Side-chain replacements in a minibinder against a DoxX-like protein

The starting design is a three-helix minibinder of 79 residues, modelled against a DoxX-like protein from Mycobacteriales. All structures and binding effects described here are computed predictions, and none has been measured.

Target sequence: MTVVGKRRGKKVAAVEKVVAGVASKNPTVIAVKTADSVLPRIIGFGIAGTGVAHFVRPELFESITKPAFPENTREWIYANGATETVIGLAIANRPTRLFGLVGLVGYVGFLGSRIASA

Starting binder sequence: GLVVLTLLIAQTAAESDDPEESEKTKKVAEAFLNALEKTHAYKSGKASKKEVQEAIGYAVSEFLKATGEIAERRLKRAQ

The binder rests on the target mainly through its first and third helices. In helix 1, L5, L7, L8 and T12 cover a nonpolar surface formed by target V18, L39, P40, I43, L98, L101 and V105, while Q11 hydrogen-bonds to the backbone of target T34. Binder E15 and D17 form salt bridges with target R97 and R94, respectively. Helix 2 places L33 against target P27. Helix 3 lays F63, T67, A71 and R74 along the target helix running from P95 to V105.

Each candidate is made from, and compared with, the best design so far, called the reference. Initially this is the starting design.

(1) The replacement Q11Y, in helix 1, is predicted to be very harmful. In the reference, the glutamine lies against target T34, A35 and P40 and hydrogen-bonds to the T34 backbone. With tyrosine, the binder cannot be placed reliably. A plausible reading is that a rigid aromatic ring fits poorly where a slender, flexible amide reaches the target's main chain.

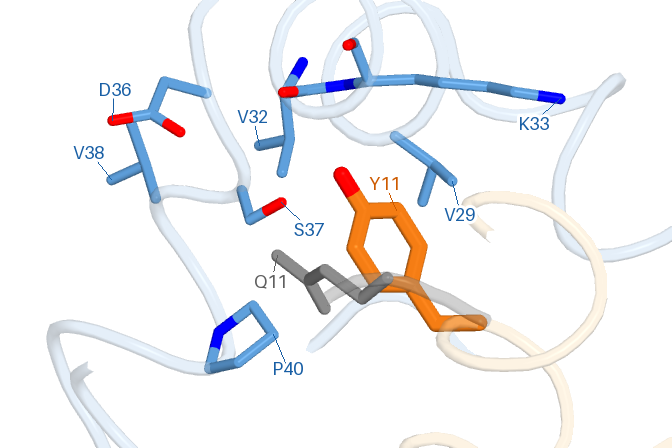
Q11Y with target K33, D36, S37 and P40 among the surrounding residues, showing the old side chain in gray, the new one in orange and the target's residues in blue. In every panel, a dashed line is a polar contact in that particular model; a bond that most other predictions lack is treated as absent in the text.

(2) Q11D, at the same position, is inferior by the score. This candidate also lacks a dependable pose, so its contacts are unknown. Aspartate is shorter than glutamine and, when charged, has no side-chain hydrogen to donate, which may prevent it from reproducing the bond to target T34.

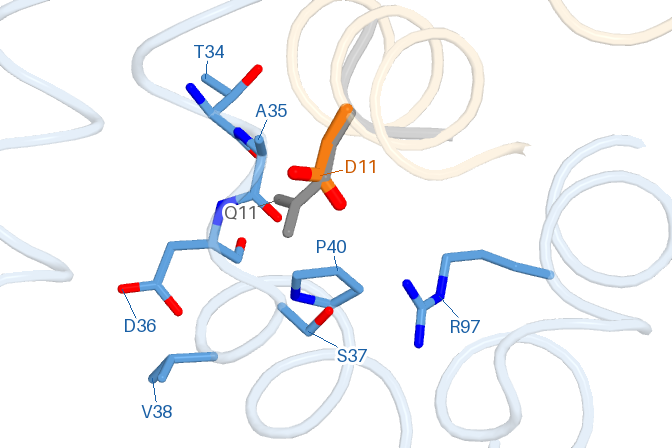
Q11D laid onto the reference pose, near target T34, A35, P40 and R97.

(3) In helix 3, R74M gives a candidate that is far inferior by the score. The arginine hydrogen-bonds to the backbone of target P95 and leans on target F99. Methionine offers a long nonpolar chain but cannot donate that bond. Losing this polar anchor may be the cause, although the modelled complex is too uncertain to show it.

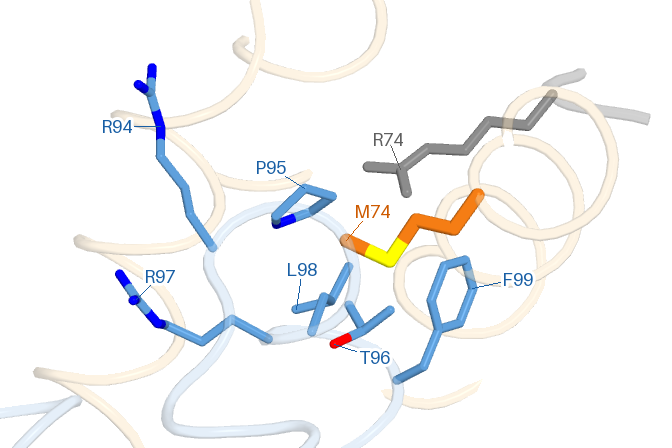
R74M superimposed on the reference pose, beside the target segment from R94 to F99.

(4) V3E, near the start of helix 1, is predicted to be helpful. Neither valine nor glutamate keeps a consistent contact with the target, so direct contacts do not explain the gain. The binder does shift on the target, and glutamate generally suits the first turn of a helix better than valine, so the effect may be indirect. This candidate becomes the reference.

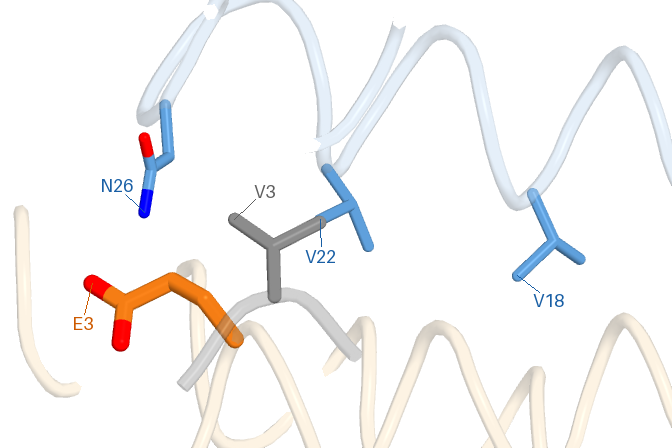
V3E, shown with target V18, V22 and N26.

(5) Together, A71W and R74F are predicted to be strongly harmful. Both original residues touch target F99, and R74 also bonds to the backbone of target P95. With two aromatic rings in their place, no trustworthy arrangement emerges. Crowding around F99 is possible, and the arginine's hydrogen bond is again unavailable, as in candidate 3, but the two effects cannot be separated.

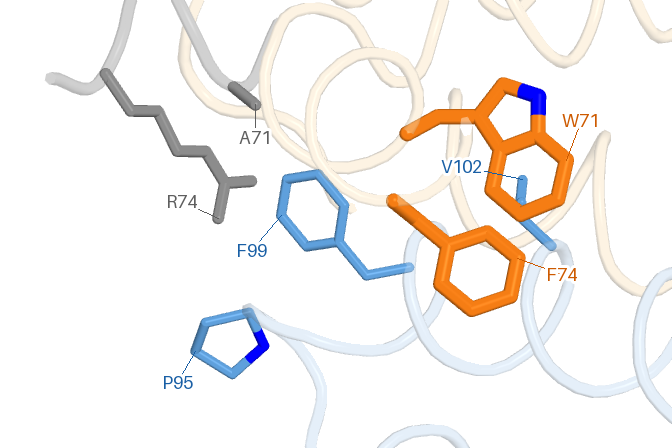
A71W and R74F laid onto the reference pose, with target P95, F99 and V102.

(6) The helix 3 replacement T67I is far inferior by the score. Threonine sits against target F99 and V102; isoleucine keeps both and adds target L98. Other contacts appear, including binder I9 with target L98, but binder F63 loses target V105 and binder R74 no longer rests on target F99. The larger side chain may disturb the seating of helix 3, though these mixed changes do not clearly account for so large a penalty.

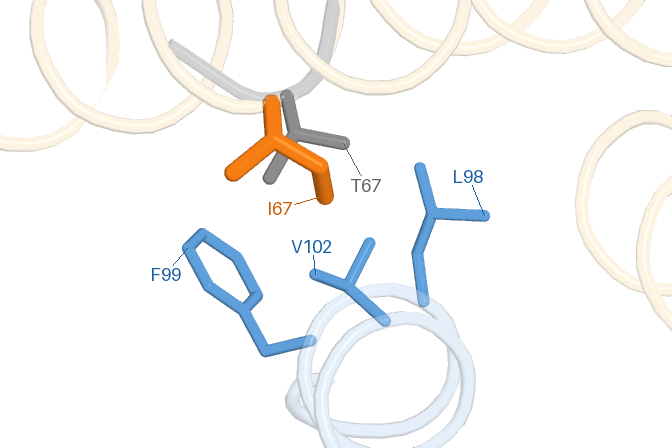
T67I with target L98, F99 and V102, the old binder laid onto the new pose.

(7) A candidate combining K26I and F63M is superior by the score. In helix 2, K26 has no lasting partner, whereas I26 meets target A14 and V15, small nonpolar residues that suit a hydrocarbon side chain. In helix 3, M63 retains the phenylalanine's contacts with target L101, V102 and V105 and gives up L98. Binder E3 and L7 also reach target V22, while binder R74 loses its contact with target F99. The gain could come from the new nonpolar patch, the flexibility of methionine, or both. Both replacements are carried forward.

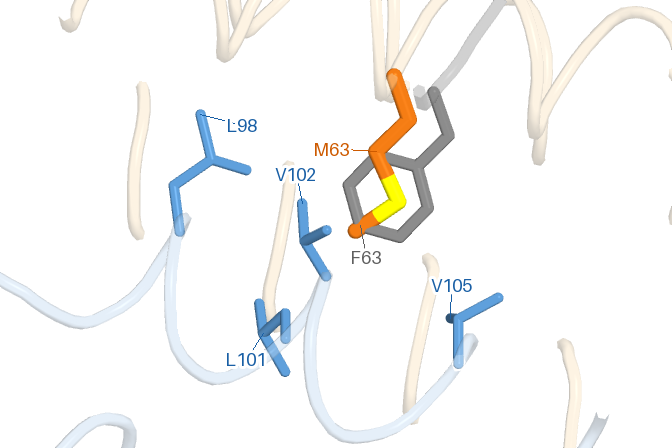
F63M beside target L98, L101, V102 and V105.

(8) S22G, in helix 2, is predicted to be harmless, leaving the ranking about the same. Serine only grazes target K11, and so does glycine, which suggests that the hydroxyl contributes little to the interface. The reference keeps its serine.

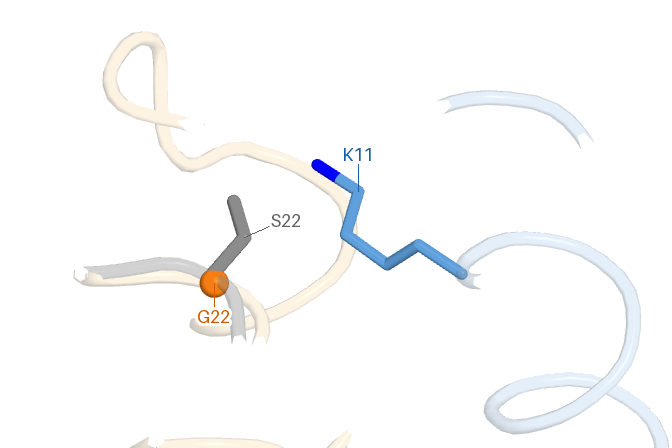
S22G next to target K11.

(9) The prediction for T12E, in helix 1, is that it is harmful. In the current reference, threonine makes only light contact with target R97, L98 and L101. Glutamate brushes target R94 and R97 without forming a salt bridge to either. A charge near this leucine-rich surface may carry a cost in lost hydration that such loose contact with the arginines does not repay.

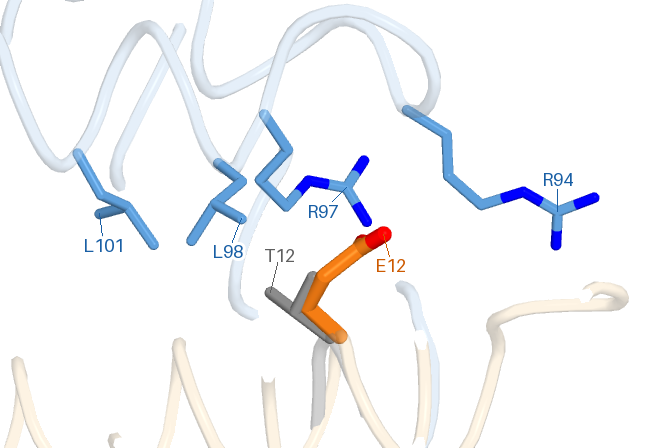
T12E among target R94, R97, L98 and L101.

(10) With A71L, the candidate is about level with the reference by the score. Leucine touches target F99 just as alanine does, and binder R74 regains its own contact with that ring. The position appears to have room for a larger aliphatic side chain without rewarding it, and the replacement is not kept.

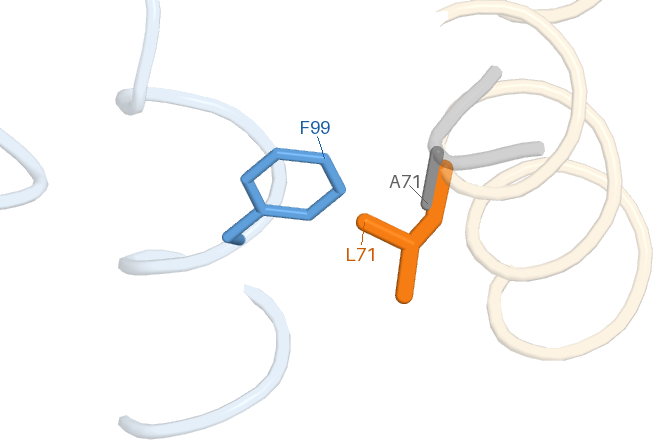
A71L beside target F99.

(11) E30K, a charge reversal in helix 2, is predicted to be helpful. The residue stays at the margin of the interface, with glutamate skimming target A14 and V18 and lysine skimming target V19 and A23. The binder as a whole moves, however: E3, T6 and L7 all settle against target V15, while E3 and T6 leave target V22 and L7 leaves target V19. Since the lysine forms no salt bridge with the target, the benefit more plausibly comes from this repositioning. The candidate becomes the reference.

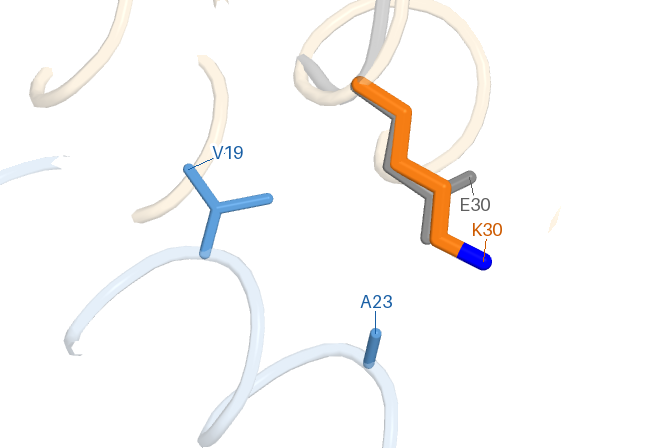
E30K with target V19 and A23, the old binder superimposed on the new pose.

(12) Pairing L8T with the reversion M63F is predicted to be very harmful. Binder L8 fills a nonpolar site formed by target L39, P40, I43 and L101, of which the shorter threonine reaches only P40 and L101. F63 keeps the methionine's partners and recovers target L98. Elsewhere, the salt bridge from binder E23 to target K25 disappears, as does a close approach of like charges between binder E37 and target E16. Poorer filling at position 8 is a reasonable suspect, but neither replacement is tested alone.

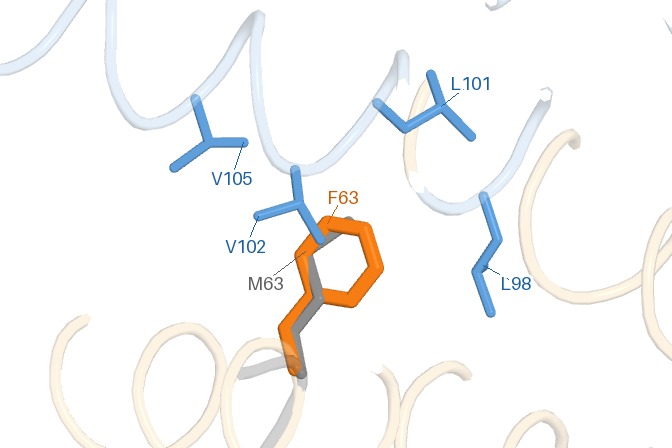
M63F with target L98, L101, V102 and V105, the old binder laid onto the new pose.

(13) In helix 3, L64Q is predicted to be harmless, with no clear change in rank. The leucine has only a glancing contact with target V102, and glutamine has no persistent one, consistent with a peripheral position that accepts a polar group. Binder T25 gains a contact with target L98, and the bridge between binder E23 and target K25 is lost. The reference is unchanged.

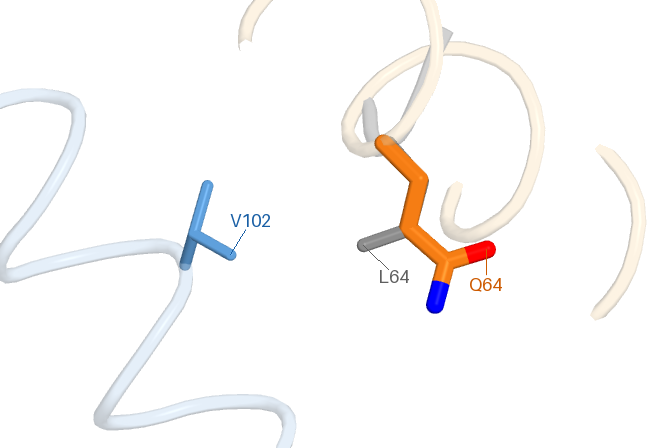
L64Q near target V102.

(14) The candidate carrying Q11W and A29V is far inferior by the score. In the current reference, Q11 hydrogen-bonds to the backbone of target K33 and D36 and lies against K33 and P40. Tryptophan keeps only the D36 bond and contacts target V18 instead. Meanwhile binder L7 loses V18, and binder E3 and T6 lose target V15. Position 29 touches target V19 with either side chain. The bulky indole may displace helix 1, in keeping with the tyrosine result, although a contribution from A29V cannot be excluded.

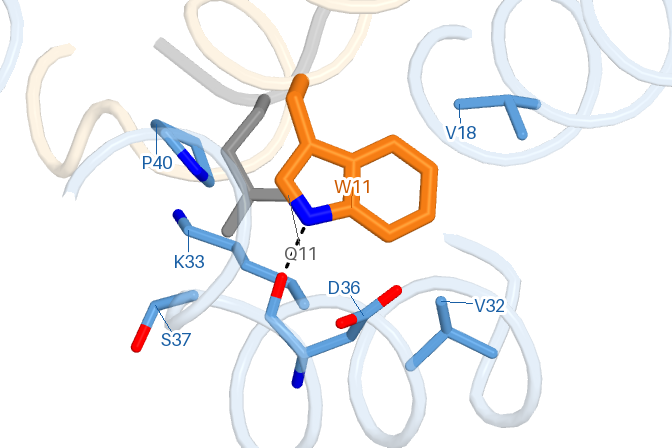
Q11W with target residues including V18, K33, D36 and P40.

(15) A14L and E23G are jointly predicted to be harmful. Binder A14 rests on target V22, whereas leucine meets target I30 and K33. Glycine at position 23 removes the salt bridge to target K25 and may loosen helix 2. Because candidate 13 loses that bridge without a net penalty, the changed packing or the added flexibility may matter more, but their shares remain unresolved.

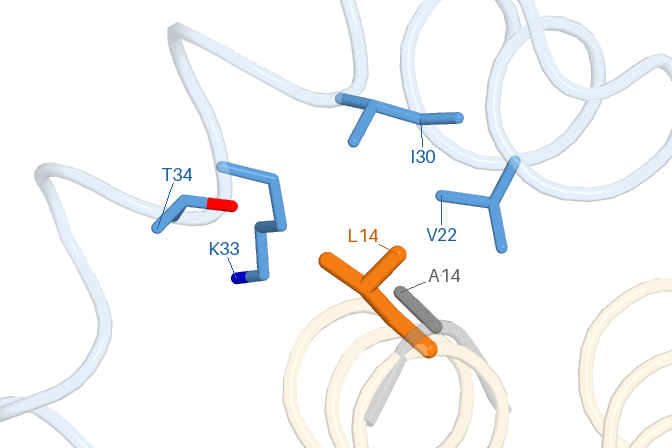
A14L among target V22, I30, K33 and T34.

(16) By the score, T67M is inferior to the reference. Methionine has the same partners as threonine, target F99 and V102, yet the binder shifts. Its E3, T6 and L7 leave target V15 and return to target V22 and V19, reversing the exchange seen with E30K. Taken with T67I, this suggests that position 67 favors threonine's small size or its hydroxyl over a larger nonpolar group.

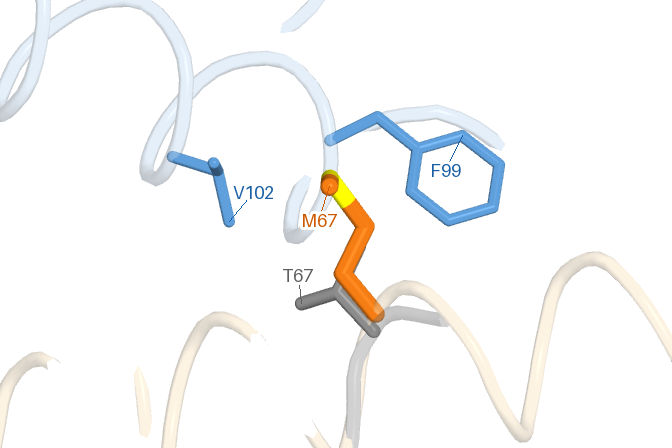
T67M with target F99 and V102, the old binder overlaid on the new pose.

(17) Q11D, now made in the current reference, is again predicted to be harmful. This time the contacts can be read: aspartate stays against target K33 and forms a salt bridge with target R97, but loses the backbone hydrogen bonds to target K33 and D36 and the contact with P40. The bridge from binder E23 to target K25 also goes. The new charge pair apparently does not compensate for the glutamine's fit to the main chain.

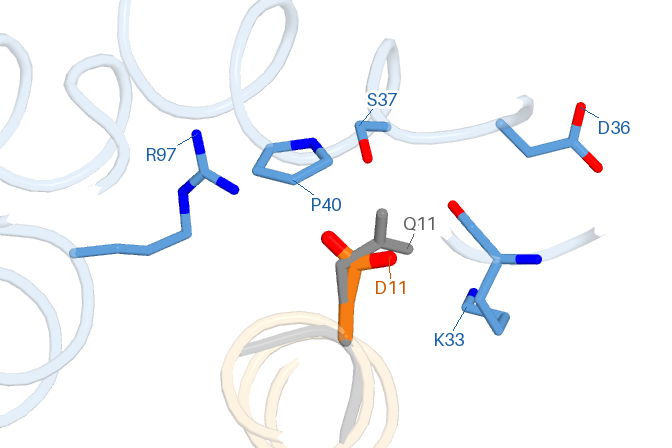
Q11D with target K33, D36, S37, P40 and R97.

The best design overall is candidate 11, which carries V3E, K26I, E30K and F63M. It is far superior to the starting design by the score, and its interface is predicted with confidence.

Final binder sequence: GLEVLTLLIAQTAAESDDPEESEKTIKVAKAFLNALEKTHAYKSGKASKKEVQEAIGYAVSEMLKATGEIAERRLKRAQ

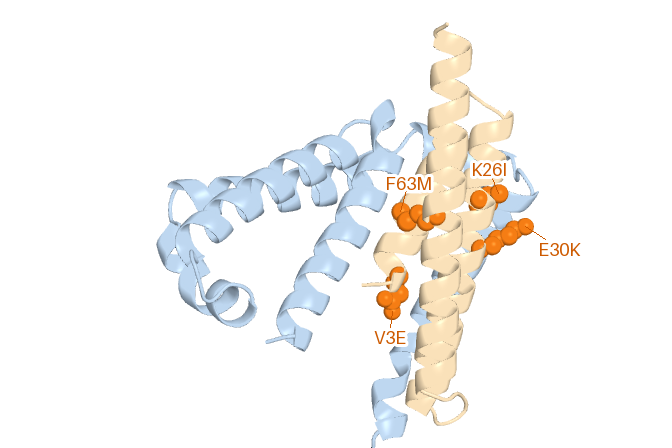
The whole final complex, with the target in pale blue, the binder in pale orange and the side chains that differ from the start as orange spheres.

The predictions favor a binder that covers this target's nonpolar helical surfaces with mostly aliphatic side chains. In helix 1, L8 occupies the site formed by target L39, P40, I43 and L101, flanked by L5 on target L101 and V105 and by L7 on target V15 and V18. In helix 2, I26 now lies on target V22 and A23, and A29, L33 and L36 continue the strip over target V19, V15 and V12. In helix 3, M63, T67 and A71 cover target F99, L101, V102 and V105. Binder E3 and K30 seem to help through the overall pose.

The favored polar anchors are glutamine at binder position 11 and arginine at 74, both hydrogen-bonded to the target's backbone. Binder E15 and D17 also pair with target R97 and R94, although no candidate tests them. Glycine at 22, glutamine at 64 and leucine at 71 are tolerated without benefit. The predictions argue against an aromatic residue or aspartate at 11, glutamate at 12, larger nonpolar residues at 67 and removal of the arginine at 74. On the weaker evidence of paired replacements, they also favor keeping leucine at 8, alanine at 14 and glutamate at 23.